# Shaping a minibinder against a Tll0287-like domain

The target is a Tll0287-like domain-containing protein from Oceanospirillales.

Target sequence: MRKLVIMYLCFFGVSLHAGDIESLTLEARSQSKMLGQSLMAVLKTSLQNDGPEAAITVCNLNAPDIAGSLSQGDWRVGRTSLKIRNSDNAPDAWEKQTLNEFNDRIQAGENPMMVEASTVIDGEFRYMKAIPTAEMCVTCHGSNVAASVASKIHELYPADQAVGFNVGDLRGAFTLRKTLQE

Starting binder: QNFELFFEFFMEVIEEEFPEYAEAMEELYEEAQGNYPVFHAGMMDLFEEEGLSDKQQAEIVMAFLASMKKARNQ

All structures here are computed, and every gain or loss in binding is a prediction rather than a measurement.

## Binder helices 3 and 4 along the target's M34–T45 stretch

Round 1 tries F64I on the starting design, and the modelled interaction gets much weaker. F64, in binder helix 4, rests against target M34. With isoleucine there, the binder has no reliable placement. Both side chains are hydrophobic, so the size or flat shape of the ring probably matters. The starting design remains the current lead.

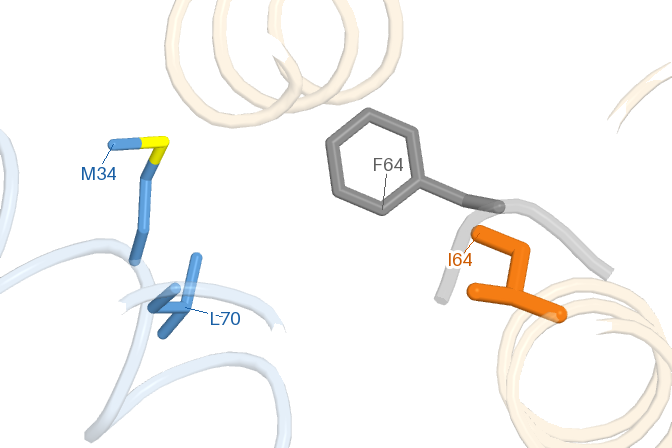
F64I beside target M34 and L70, with the old side chain in gray, the new one in orange and target residues in blue. Here and below, any dashes link polar atoms that lie close in one sampled model; the text goes by what most predictions agree on, which may be fewer bonds.

Round 2 introduces H40L, which greatly weakens the modelled interaction. From binder helix 3, H40 lies against target M34 and hydrogen-bonds to target S38. The mutant complex is too uncertain to interpret, but leucine's side chain cannot form that hydrogen bond, a plausible reason for the loss.

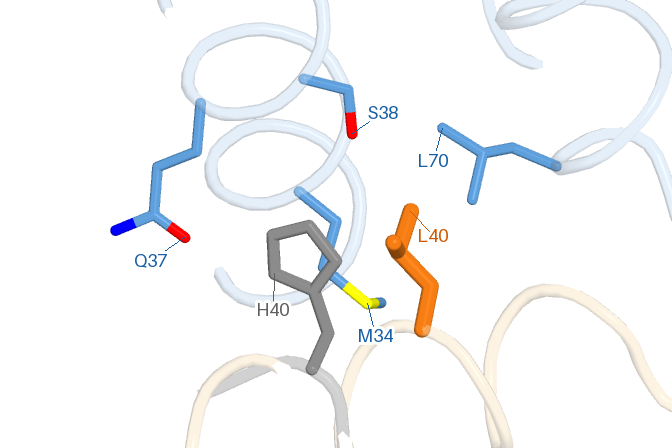
H40L with target M34, Q37, S38 and L70.

With P37I in round 3, the modelled interaction gets weaker. The proline in binder helix 3 meets target S30 and M34, whereas isoleucine meets target E27 and Q31. Binder Y36 also loses target M34, and binder R72 loses its hydrogen bond to the backbone of target S71. The bulkier side chain may shift how the binder sits.

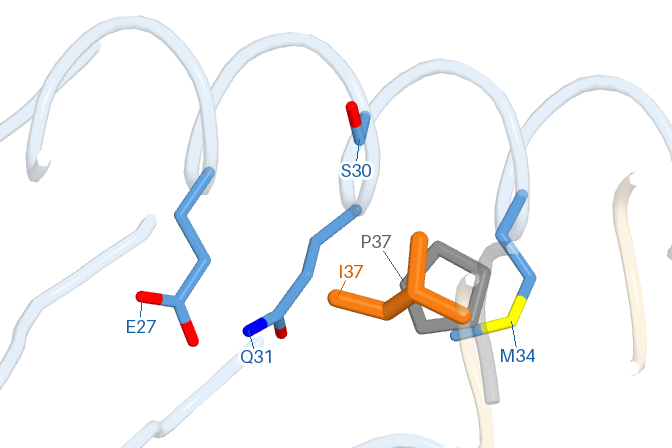
P37I with target E27, S30, Q31 and M34.

Round 4 tests A58L and yields a weaker modelled interaction. Alanine, in binder helix 4, contacts target T45. Leucine also reaches target A41 and V42, but binder M62 loses its own contact with V42. The larger residue seems to gain surface at its neighbour's expense.

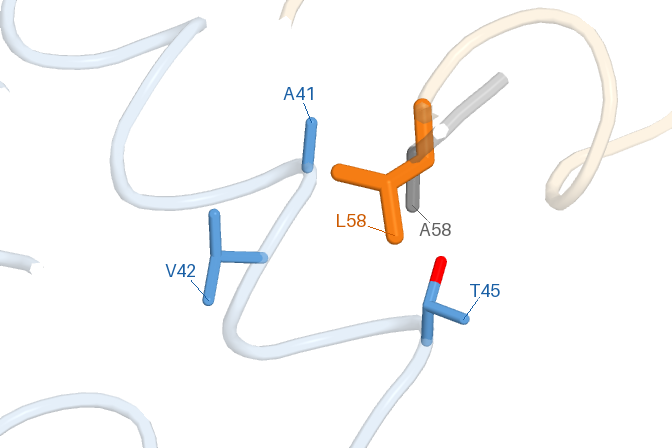
A58L with target A41, V42 and T45.

F64A, in round 5, leaves the modelled interaction far weaker. The ring that lies against target M34 is gone, and no dependable bound arrangement emerges. Together with the isoleucine result, this suggests that neither a small nor a branched aliphatic side chain can fill the space phenylalanine occupies.

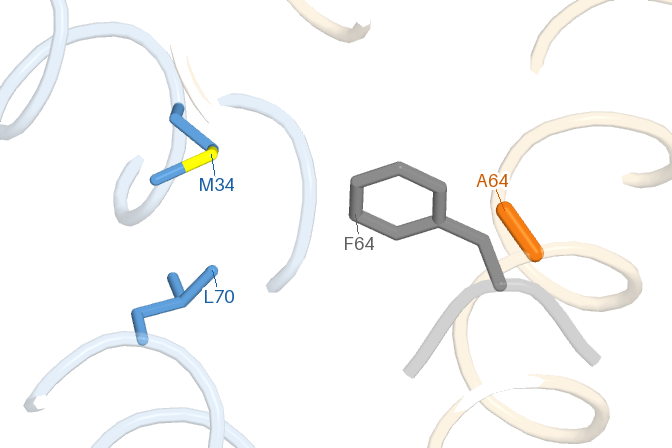
F64A with target M34 and L70.

## Positions around the edge of the interface

Round 6 makes the mutation D54M, and the modelled interaction weakens. In binder helix 4, D54 leans on target K44, forms a salt bridge with it and shares a backbone hydrogen bond with target T45. The methionine variant cannot be positioned with confidence, so the contacts leave the cause open.

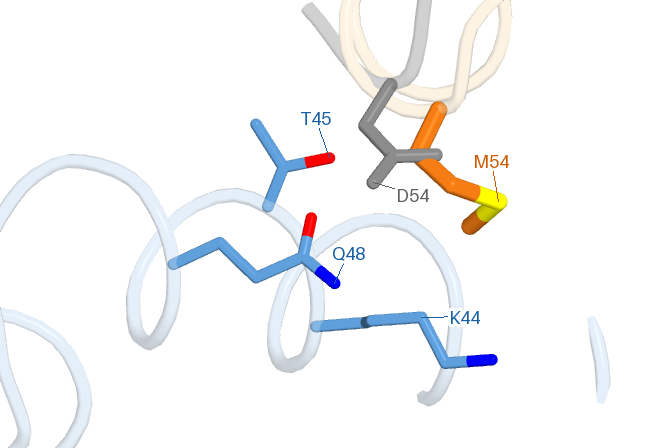
D54M with target K44, T45 and Q48.

After P37A in round 7, the modelled interaction is essentially unchanged. Alanine keeps proline's contacts with target S30 and M34, which suggests that compactness matters more here than the ring. Binder Y36 again loses target M34, so that loss alone is unlikely to explain the P37I result. The current lead keeps its proline.

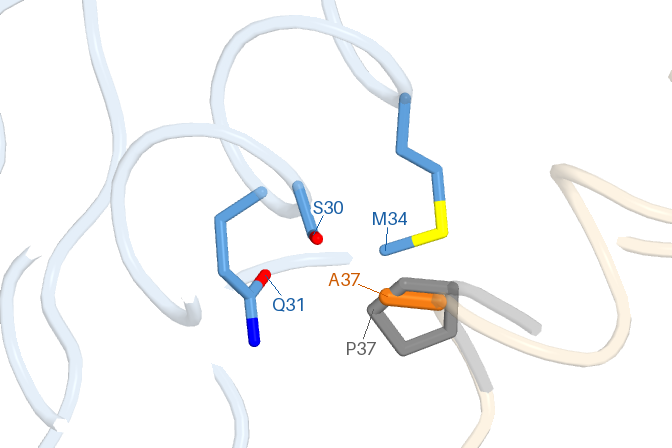
P37A with target S30, Q31 and M34.

Round 8 brings D54F, and the modelled interaction holds about level. Phenylalanine gives up aspartate's salt bridge and backbone hydrogen bond and lies across target K44, T45 and Q48. The broader contact may compensate, or the charge pair may contribute little. The mutation is not kept.

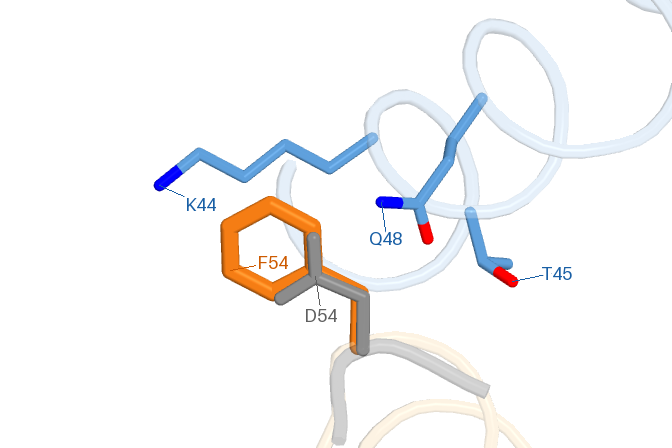
D54F with target K44, T45 and Q48.

In round 9, K69Y makes the modelled interaction weaker. K69, in binder helix 4, only grazes target D65 and S69, yet the tyrosine variant has no trustworthy placement. A flexible, positively charged side chain may suit the neighbourhood of the target's acidic D65 better than a bulky, neutral ring.

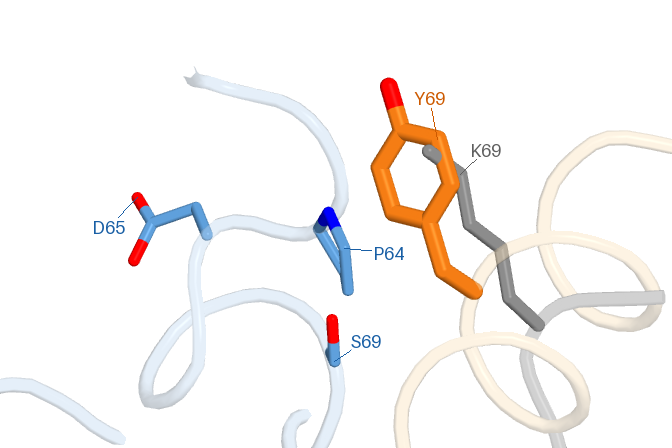
K69Y with target P64, D65 and S69.

Round 10 tries D54N, and the modelled interaction gets stronger. Aspartate's salt bridge to target K44 gives way to a contact with target T45 and a hydrogen bond to target Q48. Elsewhere, binder R72 loses its bond to the backbone of target S71. Asparagine is close to aspartate in size, but its neutral amide can donate as well as accept hydrogen bonds. Since neither methionine nor phenylalanine helps, the gain probably reflects this polar fit more than the removal of charge. The D54N variant becomes the current lead.

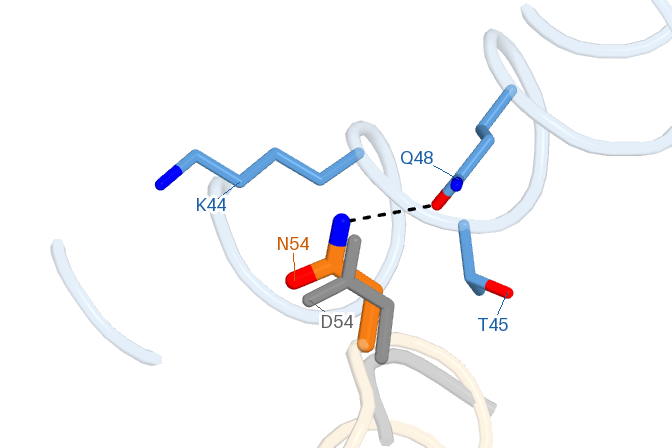
D54N with target K44, T45 and Q48.

## The binder's N-terminus and the face of its helices

Adding Q1V in round 11 makes no appreciable difference to the modelled interaction. In the loop at the binder's N-terminus, Q1 just brushes target Q72 and G73, and valine makes no lasting contact. The position appears to contribute little, and glutamine stays.

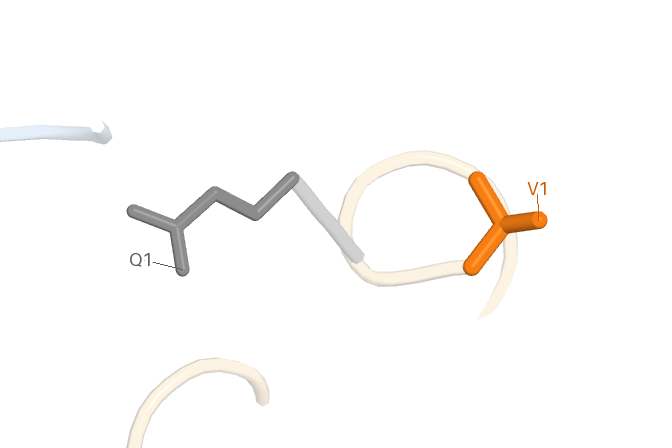
Q1V, with the old binder laid onto the new pose and no target residue near enough to draw.

Round 12 adds L65V to the current lead, and the modelled interaction becomes much stronger. Leucine, in binder helix 4, touches target I66, S69 and L70, while valine touches only I66. Binder M62 now reaches target I66 too, binder Y36 meets target Q72, and binder N54 gains a backbone hydrogen bond with target T45, although binder V61 loses target A41. A shorter hydrophobic side chain may let the helices settle better against the target, so that the benefit appears at other residues. The current lead now carries D54N/L65V.

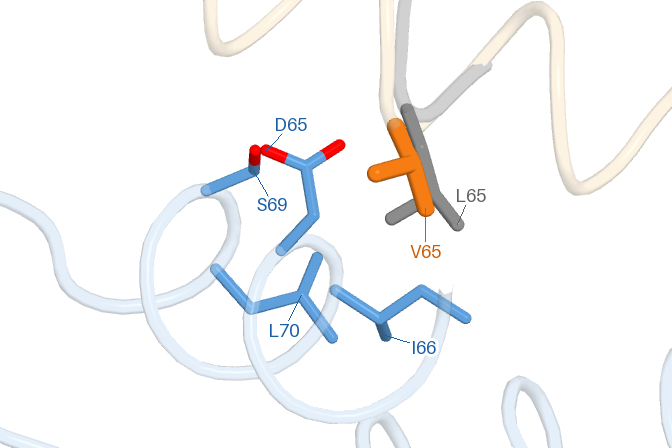
L65V with target D65, I66, S69 and L70.

Q57T follows in round 13, with the modelled interaction staying much the same. Glutamine at this site in binder helix 4 has no persistent target contact, and threonine only skims target A41. Binder P37 picks up target Q31 without evident benefit, and the mutation is not carried forward.

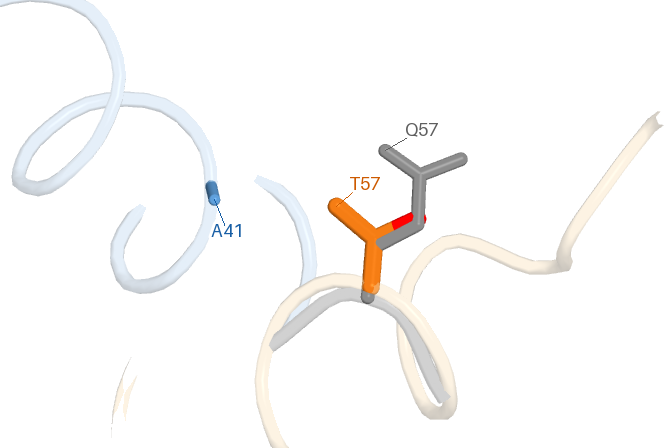
Q57T with target A41.

Round 14 tests R72H, and the modelled interaction is about as strong as before. From binder helix 4, R72 rests against target S69 and hydrogen-bonds to the target backbone at G68, S69 and S71. Histidine keeps none of this, while binder P37 gains target Q31 and binder V61 regains target A41. These gains may offset the loss, or the arginine's bonds may be worth little in competition with water. The current lead retains R72.

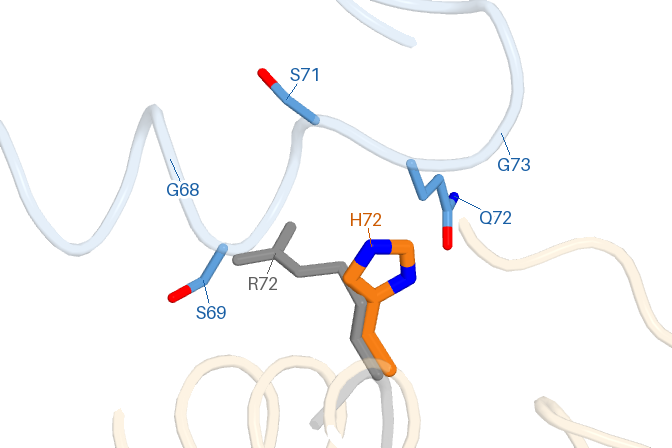
R72H with target G68, S69, S71, Q72 and G73.

In round 15, H40L is made on the D54N/L65V background, and the modelled interaction gets far weaker. Histidine still contacts target M34 and hydrogen-bonds to target S38, and the leucine variant again gives no convincing complex. Seeing this in both backgrounds supports the inference that histidine's polar ring is important here. H40 stays.

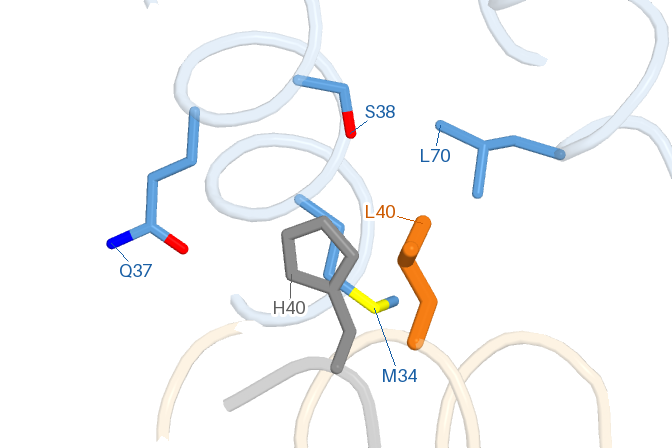
H40L with target M34, Q37, S38 and L70.

## What the target wants from a binder

The best design overall carries D54N/L65V, and its modelled interaction is much stronger than that of the start, with a confidently predicted interface.

Final binder: QNFELFFEFFMEVIEEEFPEYAEAMEELYEEAQGNYPVFHAGMMDLFEEEGLSNKQQAEIVMAFVASMKKARNQ

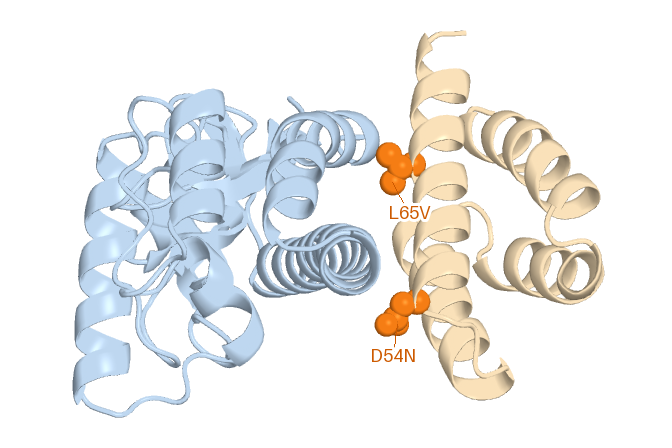
The whole final complex, with the target in pale blue, the binder in pale orange and the side chains changed by D54N/L65V as orange spheres.

The predictions favor a binder that meets target M34 with rings from helices 3 and 4. Binder H40 also hydrogen-bonds to target S38, and binder F64 also reaches target L70 in the final model. Every aliphatic replacement tried at these positions carries a large predicted cost.

Around them, the predictions favor compact side chains on the binder: proline or alanine at 37, alanine at 58, and valine at 65 against target I66. They also prefer asparagine at binder position 54, bonding to target Q48, and lysine at binder position 69, which forms a salt bridge with target D65 in the final model. Binder positions 1, 57 and 72 each tolerate the one replacement tried.

The changes to avoid, going by these predictions, are removing the binder's rings at 40 and 64, adding bulk at 37 or 58, returning to leucine at 65, and placing methionine at 54 or tyrosine at 69.